The target is a thioredoxin domain-containing protein from Neisseriaceae.

Target sequence: MQKDFRMTQRLLCVALLAASLAACSATRNKEDAQTLRARLAEAETAARLSAENTKRIEGMYSDIYFELNSLTVKNFEAKVKRGDTFYAYIGRPNCGDCNAFEPLLKRYVKQHKLENKLYFVNVYRLHQDKTAWAAFKQTYGLSGTPVLAKYSKGKQVNKLDYEDNGGISGDDLAAWLKQNKL

Starting minibinder: MTPVERILEIVEEAGGEFSHEDHRRIYEAFAEIFPDAEDPREAYGKFAHFLMLILDDEENIEEKLRELLEELRQ

A model of the two together, with the target as the first chain:
């Protein structure tokens, strides 16, 4: 009985040493597994964000950039502020009225050779900021989008505003172009 | 000069005011990056939309442009 107890005690000591070595190995394996799991989670997050961004990009199509000059919003603001005389088409690709109007606009751009006379200003990001968009509309004389407008000497000179006009016909567009000698 | 470097040069010179010709020149370089695009005009329209948003941020333009082009590869 005492020999069996001492052999049992030696087995417990060996088991405790083995458990300690196994715990150290398991701890290092857990740390390696945690590191790999963290790196895998980062990779999965990056892949998901990339897929979501690709889907967002696919929804943001605009072919108007082939037809016109363009300005960033910041450069539109600077161009007005420095007093340039220019013509803007102000719109955004997620705007139903813009999408309805743009086929007509593109035909007149070709017929009147407006490619280098109109500047497209994409207000997509600005429109998503309710306060900034309201201030921008007030400052630059817009009721919504789409809008065709002339600016000169720091001010809006005239406009054709889809919302104010209840739409834009070919006759409306032709009249605005004639008014501006475009 | 690589097509990406040509786009960056045009973007830097334009400074957020792009002529119709600037868009055509950027498109030519863009098409070299994506020679097998199924709808090149649609692909460029998406690129140009986000390019203009990147330029409004004014920070890390080159990095963001390279990331956009990589996302458009797939």
């Amino acid at each position: 009985m005492q020999k069996d107890f001492r052999m049992t005690q030696r087995l417990l000591c060996v088991a405790l040493l083995a458990a300690s070595l196994a715990a150290c190995s398991a701890t290092r394996n857990k740390e390696d597994a945690q590191t790999l799991r963290a790196r895998l989670a980062e990779a999965e997050t990056a892949a998901r964000l990339s897929a979501e961004n690709t889907k967002r990009i696919e929804g943001m199509y605009s072919d108007i950039y082939f037809e016109l000059n363009s300005l960033t919003v910041k450069n539109f603001e600077a161009k007005v502020k420095r007093g340039d005389t220019f013509y803007a088409y102000i719109g955004r690709p997620n705007c139903g009225d813009c999408n309805a109007f743009e086929p007509l606009l593109k035909r007149y751009v070709k017929q009147h050779k407006l490619e280098n006379k109109l500047y497209f200003v994409n207000v997509y990001r600005l429109h998503q900021d309710k306060t900034a968009w309201a201030a921008f509309k007030q400052t630059y004389g817009l009721s919504g989008t789409p809008v065709l407008a002339k600016y000169s000497k720091g001010k809006q000179v005239n406009k054709l505003d889809y919302e104010d006009n209840g739409g834009i016909s070919g006759d409306d567009l032709a009249a605005w172009l004639k008014q501006n000698k475009l | 000069m690589t097509p990406v470097e040509r786009i960056l040069e045009i973007v830097e010179e334009a400074g957020g005011e792009f002529s119709h010709e600037d868009h055509r020149r950027i498109y030519e370089a863009f098409a070299e990056i994506f020679p097998d695009a199924e709808d090149p005009r649609e692909a460029y329209g998406k690129f140009a939309h986000f390019l203009m948003l990147i330029l409004d941020d004014e920070e890390n333009i080159e990095e963001k442009l390279r990331e956009l082009l990589e996302e458009l590869r797939q």

All structures and binding effects here are computed estimates, untested by experiment.

## Variant 1: H23Q

Binder His23 rests against target Tyr65 and hydrogen-bonds to Ser70. Does H23Q undermine what the starting design does well?

Yes, predicted binding weakens, and the start remains the running best. Glutamine keeps those contacts and adds hydrogen bonds to the target backbone at Tyr65 and Leu68, but the binder shifts. Extra polar contacts may not compensate for the lost ring.

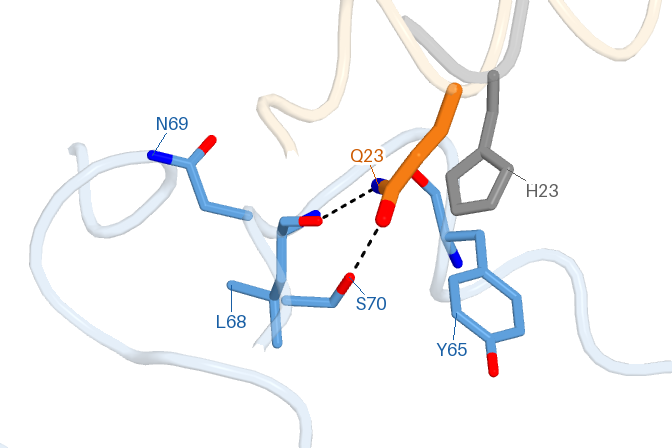
H23Q near target Tyr65, Leu68 and Ser70, with the old binder overlaid on the new pose (old side chain gray, new orange, target blue). Throughout, dashed lines are the polar contacts of just the one model drawn; the text counts only contacts that most of the models share.

## Variant 2: G16V/H23M

Binder Gly16 shares a backbone hydrogen bond with target Thr72, while His23 meets target Tyr65 and Ser70. What verdict describes the predicted consequence of G16V/H23M?

Decline. The binder shifts, Val16's backbone bonds to target Asn75 instead, and Met23 lies against target Tyr65 and Phe66 without bonding to Ser70. Either mutation could be responsible, and neither is kept.

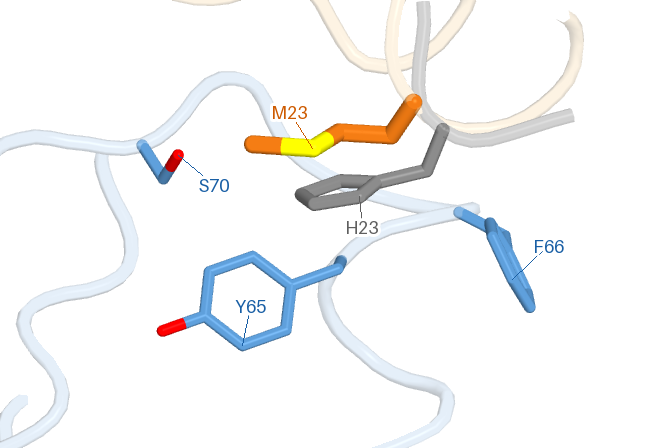
H23M near target Tyr65, Phe66 and Ser70, with the old binder overlaid on the new pose.

## Variant 3: F50K

Phe50, in the binder's third helix, touches target Met60. Would F50K count as affinity-maturing?

Yes, predicted affinity rises, making this the running best. Lys50 only grazes target Glu58, while binder Leu53 gains contact with target Tyr124. A positive charge may suit the nearby acid, though no salt bridge appears.

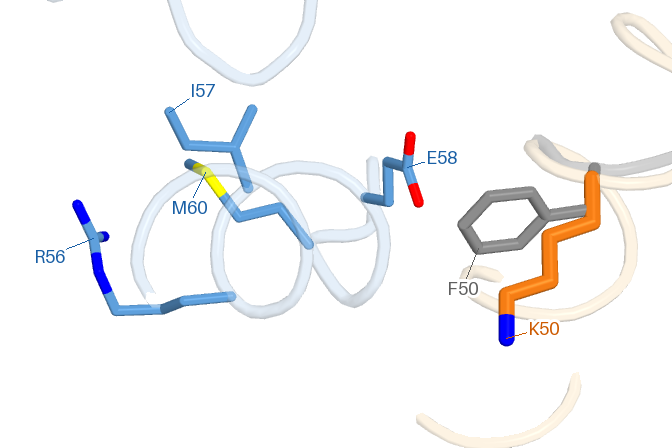
F50K near target Glu58 and Met60.

## Variant 4: D57E

Binder loop residue Asp57 forms a salt bridge with target Arg125. Does D57E undermine the running best?

No, it roughly keeps pace in the prediction, but is not adopted. Glu57 preserves the bridge and also leans on Arg125, suggesting that either acid reaches well enough.

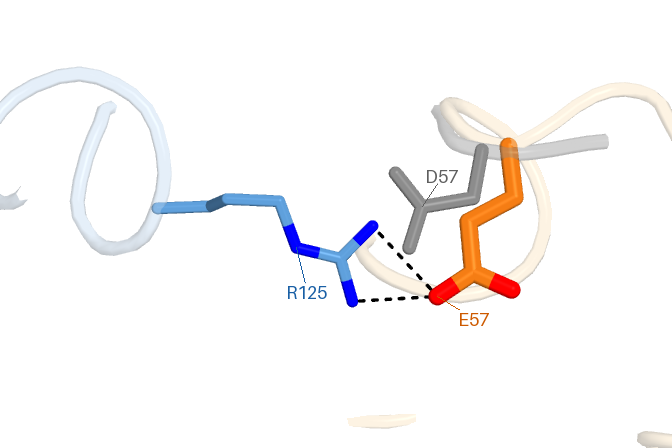
D57E beside target Arg125.

## Variant 5: H23L

His23, in the binder's second helix, contacts target Tyr65 and Ser70. What change in binding is expected from H23L?

Negligible, so histidine stays. Leucine trades those contacts for one with target Asn69. The Ser70 hydrogen bond seems dispensable when nonpolar bulk takes its place.

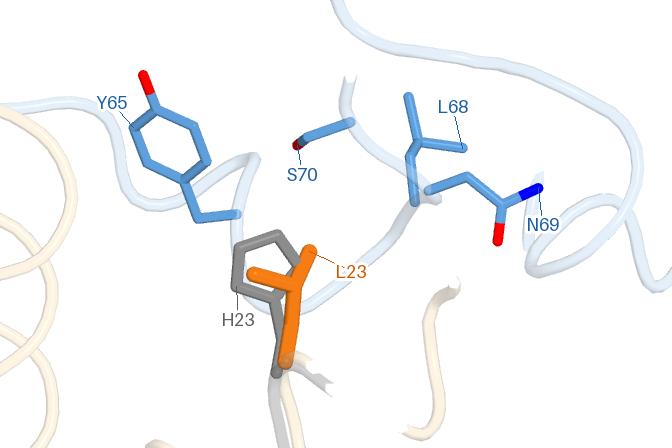
H23L near target Tyr65, Asn69 and Ser70.

## Variant 6: G16L

Gly16, in a binder loop, pairs with the backbone of target Thr72. Would G16L mature affinity?

No, it sharply erodes predicted affinity and is dropped. Leu16 engages target Asn75 in place of Thr72, and binder Glu17 loses its salt bridge to target Arg82. This loop may need a backbone shape that glycine adopts most easily.

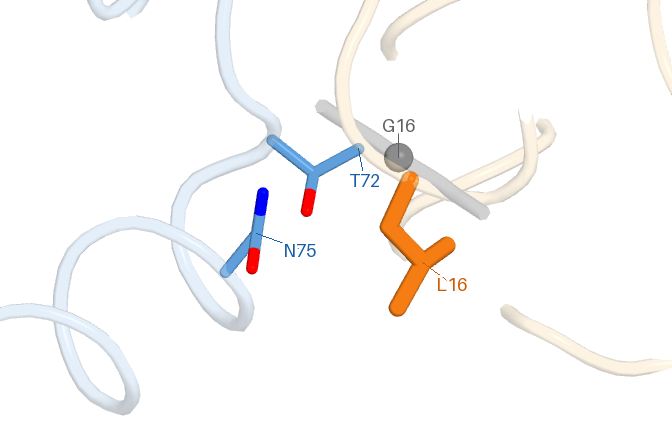
G16L near target Thr72 and Asn75.

## Variant 7: G45H

Gly45, in the binder's third helix, scarcely reaches target Tyr61, Ser62, Tyr65 and Phe66. Does G45H undermine what the running best does well?

No, it builds on it: predicted binding improves, and His45 is carried forward. Its ring nestles against target Tyr61, Asp63, Tyr65 and Phe66, probably filling space that glycine leaves empty along this aromatic loop.

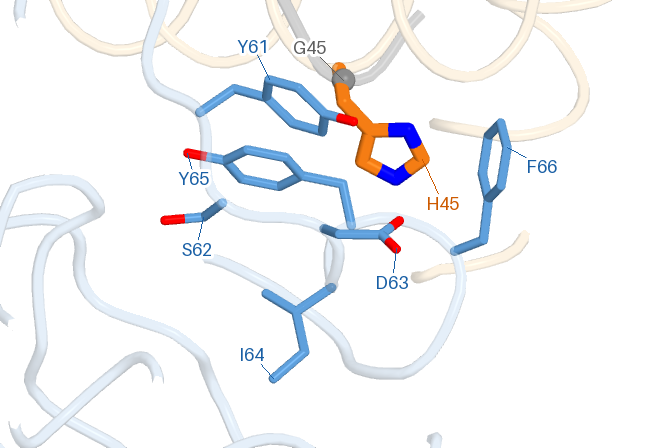
G45H among target Tyr61, Asp63, Tyr65 and Phe66.

## Variant 8: S19T/D57E

Binder loop residue Ser19 brushes target Asn69, and binder Asp57 pairs with target Arg125. Which word sums up the modeled effect of S19T/D57E?

Improvement, and both mutations join the running best. Thr19, with its extra methyl, sits against Asn69, while Glu57 keeps the salt bridge. The neutral result for D57E earlier hints at threonine, but S19T is never tested alone, so the credit belongs to the pair.

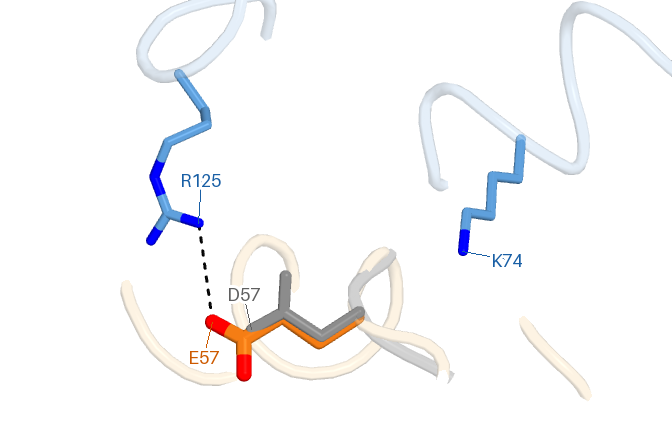
D57E near target Lys74 and Arg125.

## Variant 9: E42K

Glu42, in the binder's third helix, touches and hydrogen-bonds to target Tyr61. Is E42K an affinity-maturing change?

No, predicted affinity falls steeply, so glutamate stays. Lys42 only skims target Glu58, Gly59 and Tyr61, and binder His45 loses a hydrogen bond to target Asp63. Lysine cannot accept a hydrogen bond from tyrosine, which may loosen the hold on this loop.

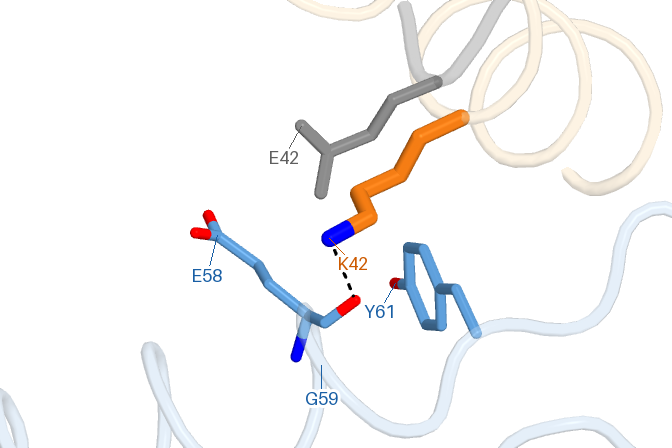
E42K near target Glu58, Gly59 and Tyr61.

## Variant 10: D56E

Binder Asp56 touches target Thr72 and Val73 and hydrogen-bonds to the backbone of Val73 and Lys74. Does D56E undermine that arrangement?

No, predicted binding holds about level, and the running best stands. Glu56 makes the same contacts, probably because either acid can cap the start of this target helix.

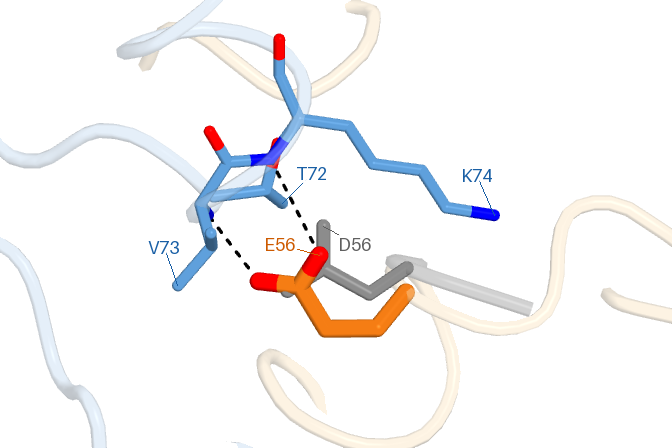
D56E beside target Thr72, Val73 and Lys74.

## Variant 11: G15T

The backbone of binder loop residue Gly15 hydrogen-bonds to target Asn75. What word captures the computed consequence of G15T?

Decline, and a large one, so glycine remains. Thr15 keeps that bond, although binder Glu42 loses its hydrogen bond to target Tyr61. The local contacts do not explain the drop; loop strain is one possibility.

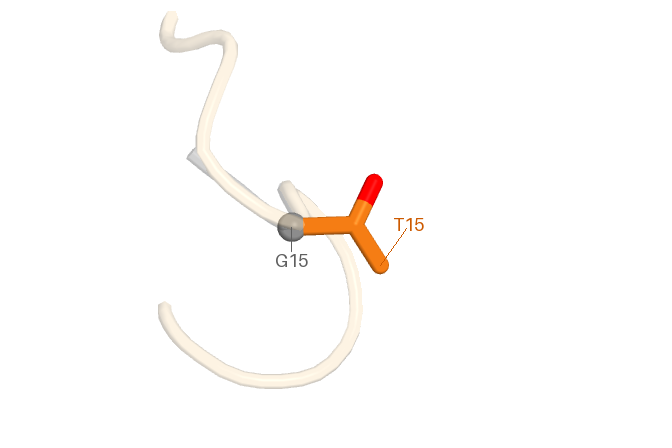
G15T, with no target residue near enough to draw.

## Variant 12: H23E

Binder His23 now lies against target Tyr65 and Phe66 while bonding to Ser70. Would H23E mature affinity?

No, it severely erodes modeled affinity and is discarded. Glu23 hydrogen-bonds to Ser70's side chain and backbone but abandons the aromatic rings. Alongside the glutamine and leucine results, this suggests a site that tolerates nonpolar bulk better than a flexible polar group, especially an acid.

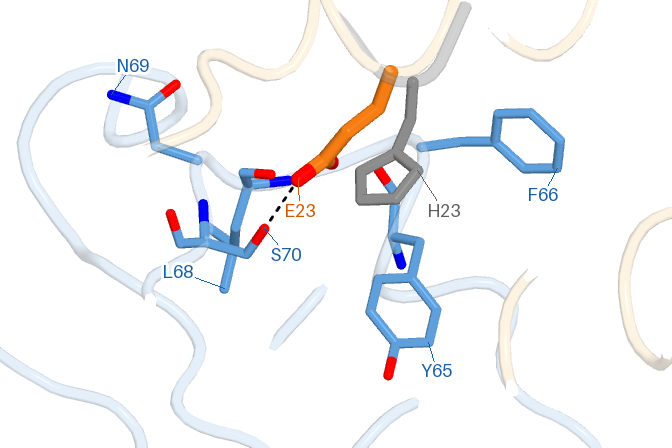
H23E near target Tyr65, Phe66 and Ser70, with the old binder overlaid on the new pose.

## Variant 13: H49V/E57Q

Binder His49 touches target Tyr61, Pro93 and Tyr124 and hydrogen-bonds to Asn122; binder Glu57 pairs with target Arg125. Does H49V/E57Q undermine the running best?

Yes, predicted binding is far weaker, and neither mutation is kept. The smaller Val49 reaches only Tyr61, and uncharged Gln57 cannot form the salt bridge. Both losses could matter, but their shares are unknown.

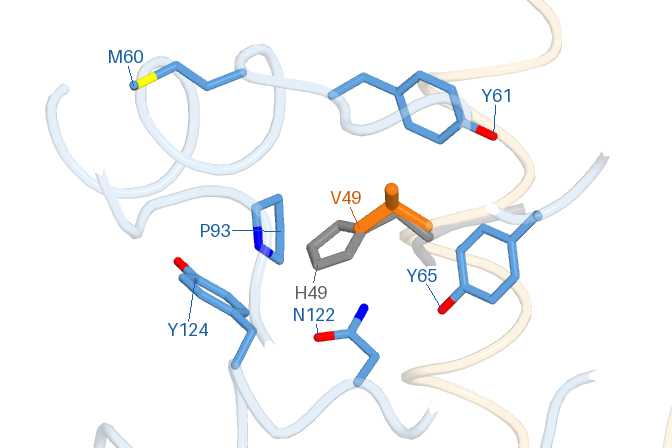
H49V near target Tyr61, Pro93, Asn122 and Tyr124.

## Variant 14: R24F

Arg24, in the binder's second helix, makes only glancing contact with target Phe66. How much predicted change does R24F bring?

Little, and arginine stays. Phe24 does settle against Phe66, but more contact at this apparently peripheral spot brings no clear benefit.

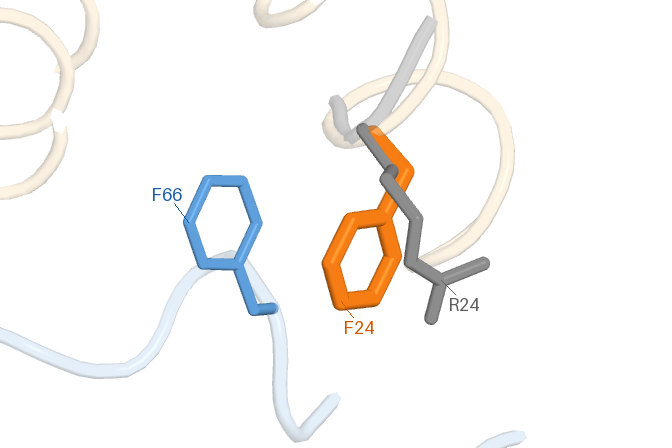
R24F beside target Phe66.

## Variant 15: E17I/E42I

Binder Glu17 forms salt bridges with target Lys79 and Arg82, hydrogen-bonds to Tyr119 and touches Leu71. Binder Glu42 bonds to target Tyr61. Would E17I/E42I be affinity-maturing?

No, expected affinity plunges, and both acids stay. Ile17 touches target Leu71 and Asn75, while Ile42 hardly reaches Tyr61. Losing the polar interactions is the likely cost, though this variant cannot divide it between the sites.

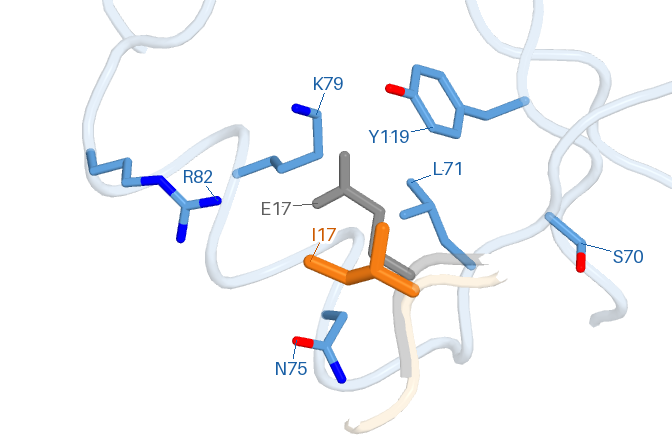
E17I near target Leu71, Asn75, Lys79, Arg82 and Tyr119.

## Variant 16: R24K

Binder Arg24 still just grazes target Phe66. Does R24K undermine the running best?

No, it keeps pace in the model, without replacing it. Lys24 lies along Phe66, again suggesting that this position accepts varied side chains.

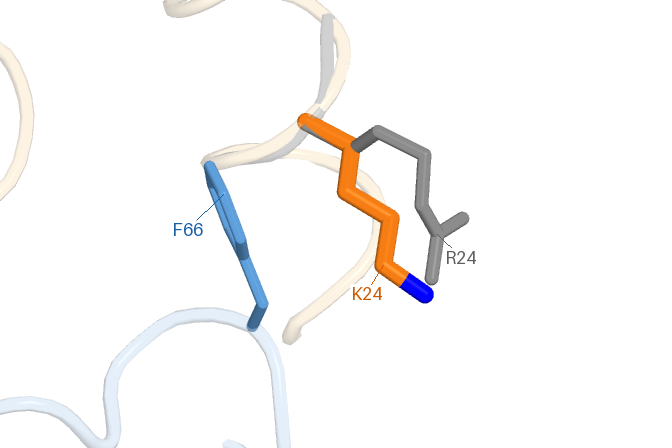
R24K beside target Phe66.

## Variant 17: G16A

Binder Gly16 holds its backbone pairing with target Thr72. Which verdict fits the predicted effect of G16A?

Decline, and a steep one; alanine is rejected. Like valine and leucine, it bonds to target Asn75 instead of Thr72, and binder Gly15 loses its own bond to Asn75. Even a methyl group seems too much here.

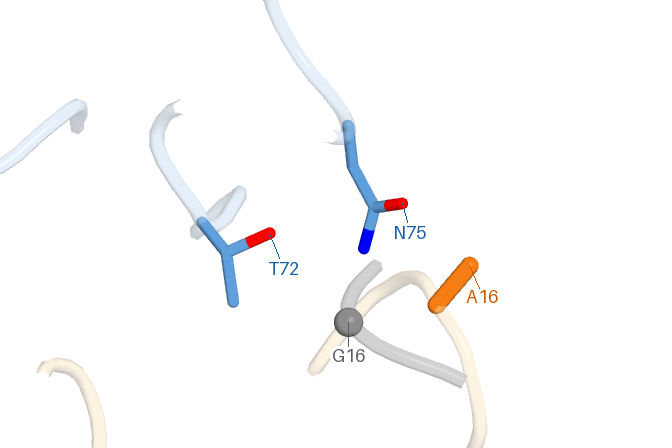
G16A near target Thr72 and Asn75.

## Variant 18: M52V

Met52, in the binder's third helix, stretches across target Tyr65, Ser70, Leu71 and Thr72. Would M52V mature affinity?

No, computed affinity drops heavily, so methionine stays. Val52 touches target Asn122 instead, and is probably too short to span the same surface.

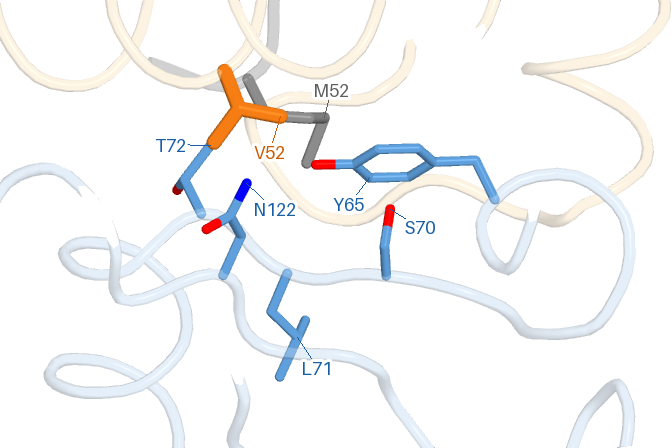
M52V near target Tyr65, Ser70, Leu71, Thr72 and Asn122.

## What the predictions favor

The overall best is variant 8, carrying S19T/G45H/F50K/D57E. It is predicted to bind far better than the start, with a confidently modeled interface.

Final sequence: MTPVERILEIVEEAGGEFTHEDHRRIYEAFAEIFPDAEDPREAYHKFAHKLMLILDEEENIEEKLRELLEELRQ

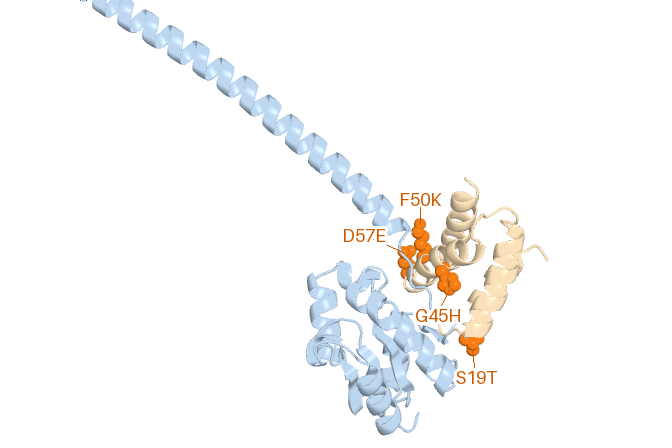
The final complex, with the target pale blue, the binder pale orange and mutated side chains as orange spheres.

The predictions favor a binder loop that follows the target backbone, with Gly16 pairing with target Thr72 and Phe18 with target Ser70. Glycine is preferred at binder positions 15 and 16, and Glu17 complements target Lys79 and Arg82.

Against the target's aromatic loop, they favor histidine at binder position 45, the hydrogen-bonding Glu42, the long nonpolar Met52, and histidine or leucine at 23. The best binder also retains His49, Thr19 and Lys50. Either acid serves at 56 and 57, and position 24 is permissive.

They disfavor adding side chains at binder positions 15 or 16, placing glutamine or glutamate at 23, reversing the charge at 42, and shortening Met52 to valine.